# Side-chain substitutions in a nanobody against a helix-turn-helix regulator

The target was a helix-turn-helix transcriptional regulator from Eubacteriales.

Target sequence: MIDYDSIGLRIREYRKKKGWTQAYLAEISGVEPSNISHIERAATKLSLPTLISIANALDASLDEIVYGSLTKNAHISNRMISDLTSDCSPAELRAMAEILSTTKKILRNK

Starting nanobody, numbered sequentially along the chain: DVQLVESGGGVVQPGGSLRLSCVASGYISGILLIGWYRQAPGKEREKVAHILRNGYLWYADSAKGRFTISRDESKNTVYLQMNSLRPEDTAAYYCRALPEPDQDGYWGQGTLVTVSS

Co-folded model of the target and the binder:
């Protein structure tokens, strides 16, 4: 069910964007250095406390790290957005659509 | 550079308390982590607790429930409140500040904590 390969890859990507070594991430997160290497390669199944420690060290949201492990969650995420916007006026919806469009463009410009 | 000065160590009986202080000076705006490490005689240095710039706290299992790390930004000081001390807490306690990753970290000179009856 959980895609530990995706989690490991996301952690590595965030670490590399920061220019951090595995040893540095280990020290910032309080996780053993050997565990960082195993987690990034999905050689071990990290615990929730370990995941939280790493996410806080990277200053990343859990959603960003584990999103790929949530089977069929695009459907659920769309419902969450729909619920948030269900009481919005047409003007509010237009403003929110503009913000989402800009955000999507930024996220795709890697 | 960052300079770290620890204080507050001493000799206490089992069950006692101590509060360690680490005063940081110099270029501290680039520091991502300040933490406490300890080294008992004949053992490797181990992390006890840290506080991140974003406020996240971390504790080793040996410290959870007994030790509290906190920060007073107005004094550039990080504290370690140690309660319910045990003989196995006897060690030299060191403050460490961890900057951006392309620099070495900084260590204080250490403060001795002895827990004995």

All structures and outcomes came from computational prediction, and none was measured.

Round 1. Arg96Leu weakened predicted binding relative to the starting nanobody. Arg96, in the binder's CDR3, had rested against target Glu27 and formed a salt bridge with it. Leucine offers no charge to pair with that carboxylate, which probably explains the loss. The variant could not be placed reliably on the target, and the starting design remained the current lead.

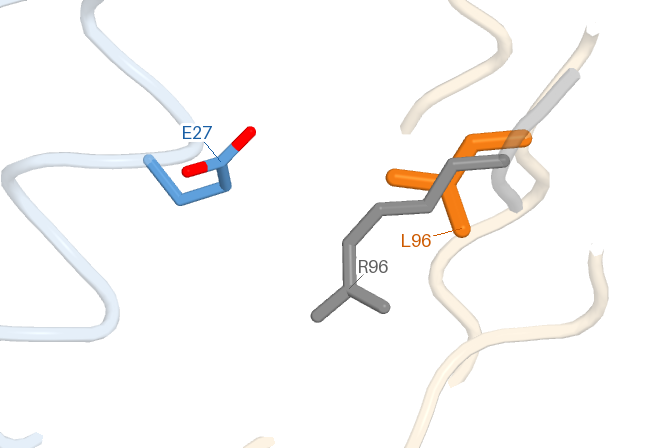
Arg96Leu is shown beside target Glu27, with the old side chain in gray, the new one in orange and the target in blue. The close-ups each come from a single predicted structure, whose polar contacts are dashed; a bond that most other predictions lack is treated as absent in the text.

Round 2. With Leu98Phe, predicted binding was much weaker. Leu98, also in CDR3, had nestled against Tyr24, Glu27 and Ile28 on a target helix. Phenylalanine is hydrophobic too, but its larger, flat ring may not fit a space suited to leucine. No dependable binding position emerged to confirm this.

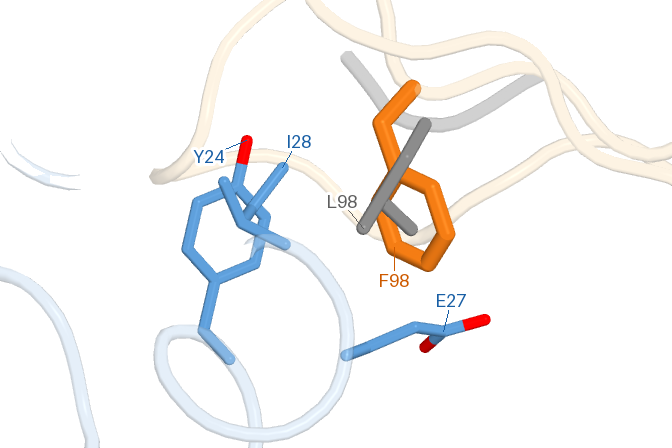
Leu98Phe is shown with target Tyr24, Glu27 and Ile28, the variant overlaid on the earlier design's pose.

Round 3. Trp58Gln + Leu98Met was expected to hurt binding. In the binder's CDR2, Trp58 had lain against target Gly30, where the absence of a side chain lets a ring approach the backbone. Glutamine gave up that broad surface, while methionine replaced the branched Leu98 with a more flexible chain. The modelled placement was uncertain, and either change could have been responsible.

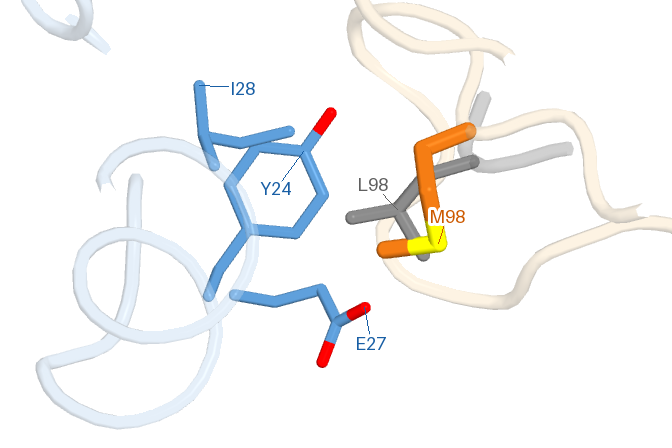
Leu98Met is shown among target Tyr24, Glu27 and Ile28.

Round 4. Leu32Pro + Tyr56Leu also gave weaker predicted binding. Binder Leu32, in CDR1, had touched target Tyr24. Binder Tyr56, in CDR2, had leaned on target Ser53 and Asn56 and hydrogen-bonded to the serine. Leucine cannot make that side-chain bond, and proline may have distorted CDR1, but without a reliable complex both remained conjectures.

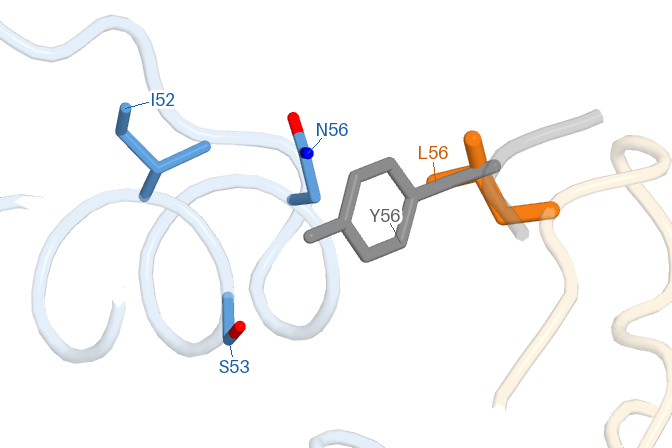
Tyr56Leu is shown near target Ile52, Ser53 and Asn56.

Round 5. Predicted binding fell sharply with Tyr56Glu + Leu98Met. The ring beside target Ser53 and Asn56 became a charged, flexible chain, and the leucine on the Tyr24 helix was again replaced. The variant's position was unresolved. The drop exceeded that in round 3, which shared Leu98Met, suggesting that the accompanying substitution mattered too.

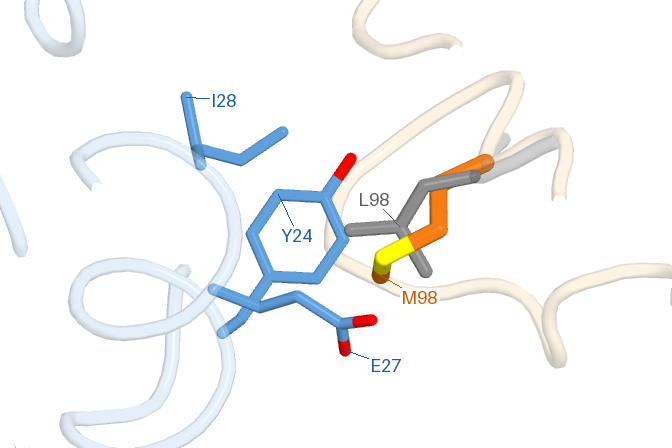
Leu98Met is shown with target Tyr24, Glu27 and Ile28, the variant superimposed on the earlier design's pose.

Round 6. Leu52Met was expected to hurt binding greatly. Binder Leu52, in CDR2, had sat against target Ile28, and the variant had no trustworthy placement. Methionine preserves hydrophobicity and approximate size, so leucine's branched shape may have mattered, although the contacts did not explain so large an effect.

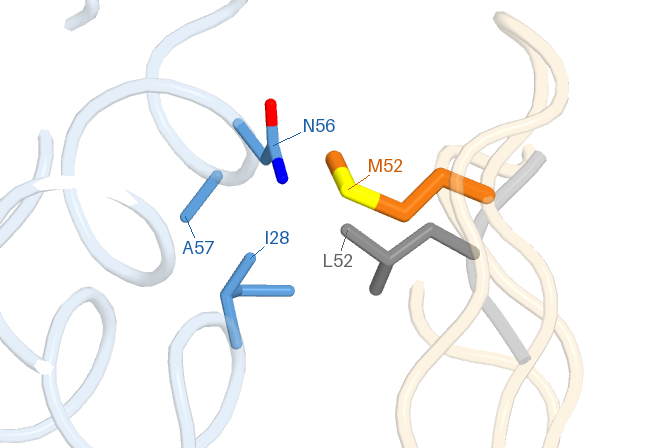
Leu52Met is shown near target Ile28, Asn56 and Ala57.

Round 7. Leu33Phe made predicted binding stronger. In the binder's CDR1, Leu33 had touched only target Ile28, whereas phenylalanine reached Glu27 as well, probably covering the helix surface more fully. Binder Leu32 gained contact with target Trp20 and Ile28, and binder Gln103 hydrogen-bonded to the backbone of target Gly19. In exchange, binder Pro99 lost its backbone hydrogen bond to target Tyr24, and Pro101 left Trp20 and Tyr24. This variant became the current lead.

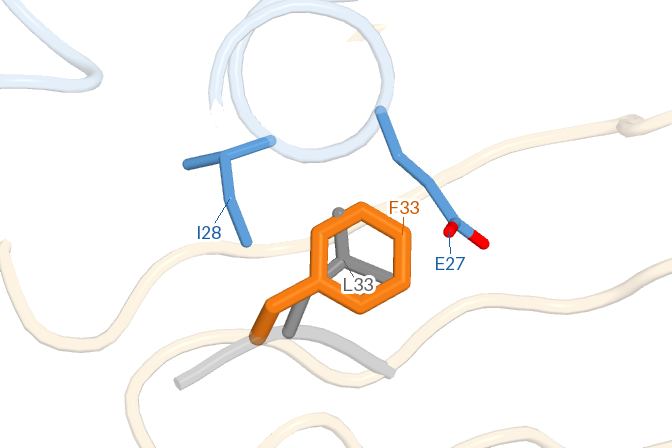
Leu33Phe is shown beside target Glu27 and Ile28.

Round 8. Against the new lead, Phe33Ser + Tyr56Trp weakened predicted binding. The small serine still touched target Ile28 but no longer reached Glu27. Tryptophan stayed against target Ser53 and Asn56, but lacked the tyrosine's hydrogen bond to Ser53 and its contact with target Ile52. Binder Pro99 regained its bond to Tyr24, while Gln103 lost contact with target Gly19 and Tyr24. Reduced coverage at either substituted position could account for the decline.

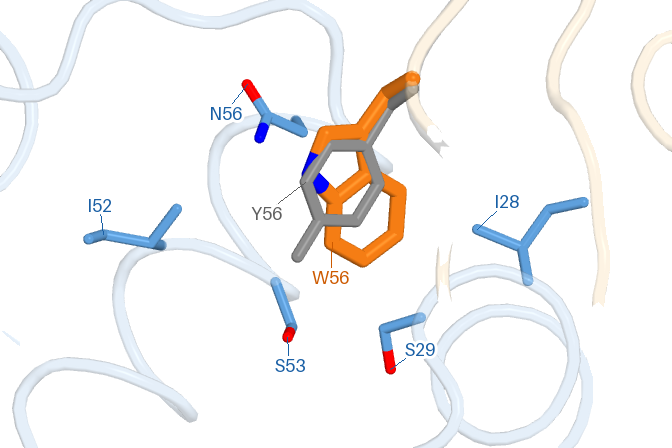
Tyr56Trp is shown with target Ile28, Ser29, Ile52, Ser53 and Asn56.

Round 9. Phe33Ile + Arg96His left predicted binding far weaker, with no well-defined complex. Both replaced binder residues had contacted target Glu27. Isoleucine has less reach than phenylalanine, and histidine is shorter than arginine and mostly neutral at physiological pH. A lost salt bridge would fit round 1, although its share of the effect was not isolated.

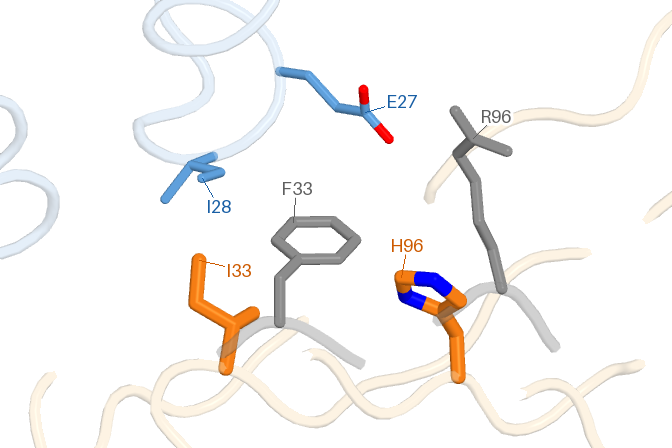
Phe33Ile + Arg96His is shown beside target Glu27 and Ile28.

Round 10. Leu32Val + Tyr56Asp was expected to hurt considerably. In the current lead, binder Leu32 met target Trp20, Tyr24 and Ile28, a hydrophobic patch that the shorter valine might struggle to span. Aspartate put a small, charged group where the tyrosine had covered target Ile52, Ser53 and Asn56. Either could have contributed, and the variant's orientation was uncertain.

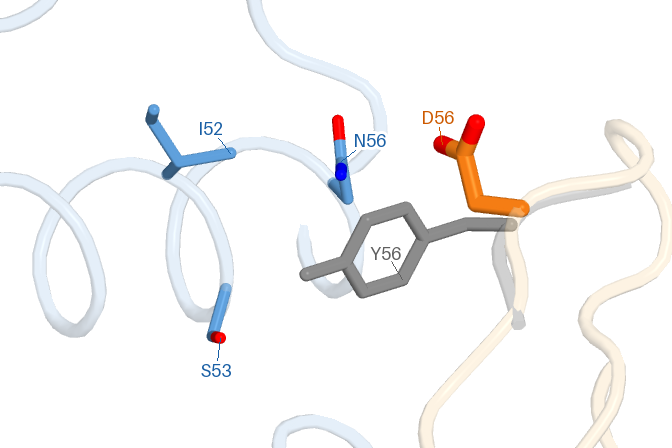
Tyr56Asp is shown near target Ile52, Ser53 and Asn56.

Round 11. For Phe33Asn + Pro99Leu, predicted binding was much weaker. Asparagine put a small polar group where the ring had covered target Glu27 and Ile28. Binder Pro99 had only grazed target Tyr24, but its rigidity may have helped shape CDR3. No reliable placement was available to distinguish these explanations.

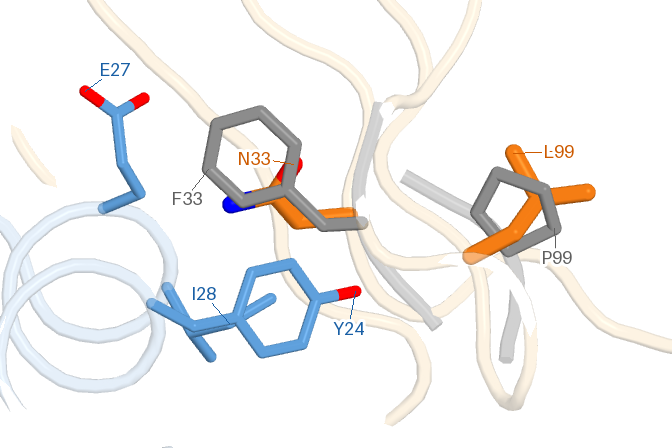
Phe33Asn + Pro99Leu is shown with target Tyr24, Glu27 and Ile28.

Round 12. Leu32Gly + Phe33Leu greatly weakened predicted binding and left the binder's position unsettled. Glycine removed the side chain that had met target Trp20, Tyr24 and Ile28. Restoring leucine at binder position 33 reversed the favorable substitution of round 7, so CDR1 probably lost hydrophobic contact at both neighboring positions.

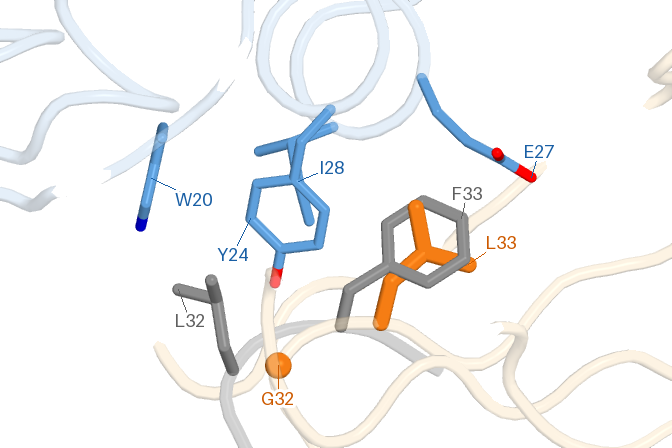
Leu32Gly + Phe33Leu is shown with target Trp20, Tyr24, Glu27 and Ile28.

Round 13. Phe33Leu + Leu52Asn was likewise expected to hurt a great deal. The ring over target Glu27 and Ile28 was removed again, and binder Leu52, which in this lead rested against target Asn56, became polar. An asparagine might in principle hydrogen-bond there, but no credible complex supported that idea. Its own cost could not be separated from that of the reversion.

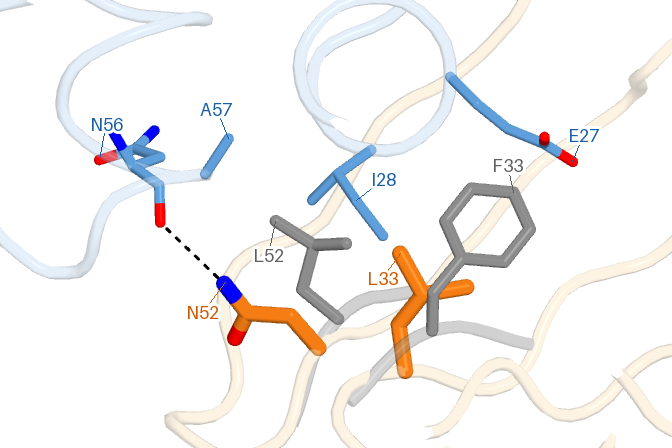
Phe33Leu + Leu52Asn is shown with target Glu27, Ile28, Asn56 and Ala57.

Round 14. Predicted binding dropped steeply with Leu52Pro + Leu98Phe, and the placement was again unreliable. Proline replaced the leucine touching target Asn56 and may have strained the CDR2 backbone. Phenylalanine replaced the leucine against target Tyr24, Glu27 and Ile28. That substitution alone had been very costly in round 2, so it might have sufficed here.

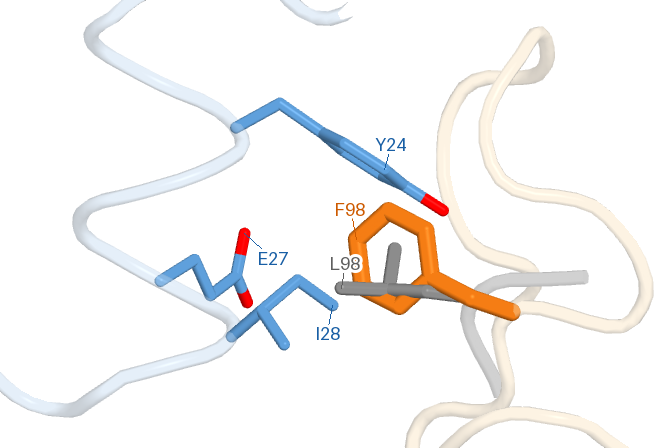
Leu98Phe is shown with target Tyr24, Glu27 and Ile28, the variant laid over the earlier design's pose.

Round 15. Asn54Arg + Pro101Tyr strengthened predicted binding. In CDR2, Asn54 had hydrogen-bonded to target Asp59 and the backbone of target Asn56; the long, positive arginine instead formed a salt bridge with Asp59. In CDR3, Pro101 had lacked steady contact, whereas Tyr101 made a backbone hydrogen bond to target Tyr24, perhaps helped by the amide hydrogen that proline lacks. Binder Lys47 gained packing and a salt bridge with target Glu27, and binder Trp58 bonded to the Gly30 backbone. Meanwhile, binder Tyr56 left target Ser53, and Arg96 lost its packing against Glu27. Neither substitution could be credited alone, and both were carried into the current lead.

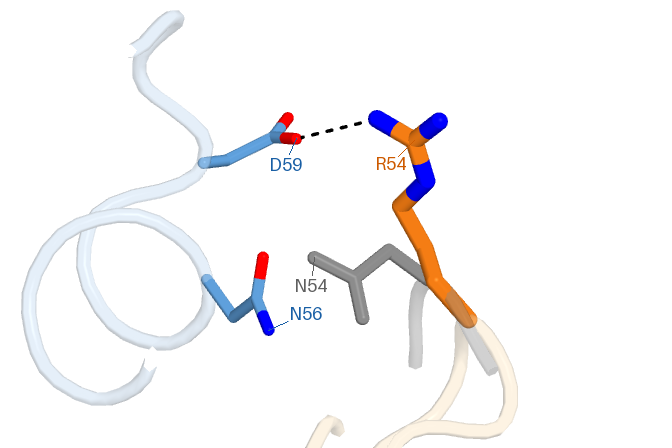
Asn54Arg is shown beside target Asn56 and Asp59.

Round 16. Tyr56Asp + Leu98Val made predicted binding much weaker than that of the current lead. Aspartate removed the ring still resting on target Asn56, and valine shortened the side chain meeting target Tyr24, Glu27 and Ile28. Lost packing was a plausible cause at either site, though the variant could not be positioned with confidence.

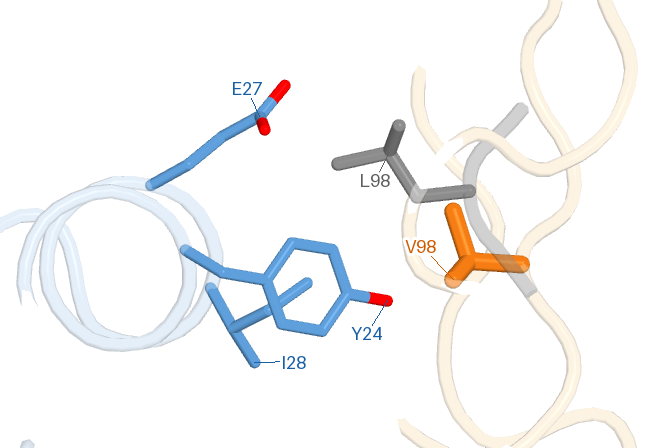
Leu98Val is shown among target Tyr24, Glu27 and Ile28.

The best design was the lead from round 15, carrying Leu33Phe + Asn54Arg + Pro101Tyr. Its predicted binding was far stronger than that of the starting nanobody, and its interface was modelled with moderate confidence.

Final sequence: DVQLVESGGGVVQPGGSLRLSCVASGYISGILFIGWYRQAPGKEREKVAHILRRGYLWYADSAKGRFTISRDESKNTVYLQMNSLRPEDTAAYYCRALPEYDQDGYWGQGTLVTVSS

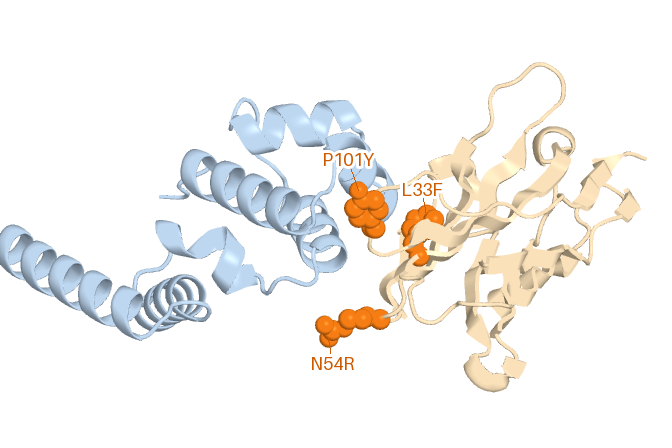
The final complex is shown with the target in pale blue, the binder in pale orange and the side chains that differ from the start as orange spheres.

The predictions favored well-fitted hydrophobic side chains around target Trp20, Tyr24 and Ile28, supplied by leucines at binder positions 32, 52 and 98 and phenylalanine at 33. They also favored positive charge opposite the target's acids. Binder Arg96 and framework Lys47 paired with Glu27, which also hydrogen-bonded to framework Tyr37, while Arg54 paired with Asp59, although its benefit was seen only together with Tyr101.

Around this core, binder Tyr56 and Trp58 laid aromatic rings against target Asn56 and Gly30, and binder His50 bonded to the Ile28 backbone. CDR3 residues 99 to 102 added hydrogen bonds to target Trp20, Thr21 and Tyr24, largely involving backbone atoms.

The clearest things to avoid, each predicted to hurt on its own, were leucine in place of Arg96, phenylalanine at binder position 98 and methionine at 52. Evidence from paired substitutions also argued, less firmly, against shrinking binder residues 32, 33 or 98, placing an acid at 56, or introducing proline at 32 or 52. At the hydrophobic positions, the predictions favored a particular size and shape, and hydrophobicity alone was not enough.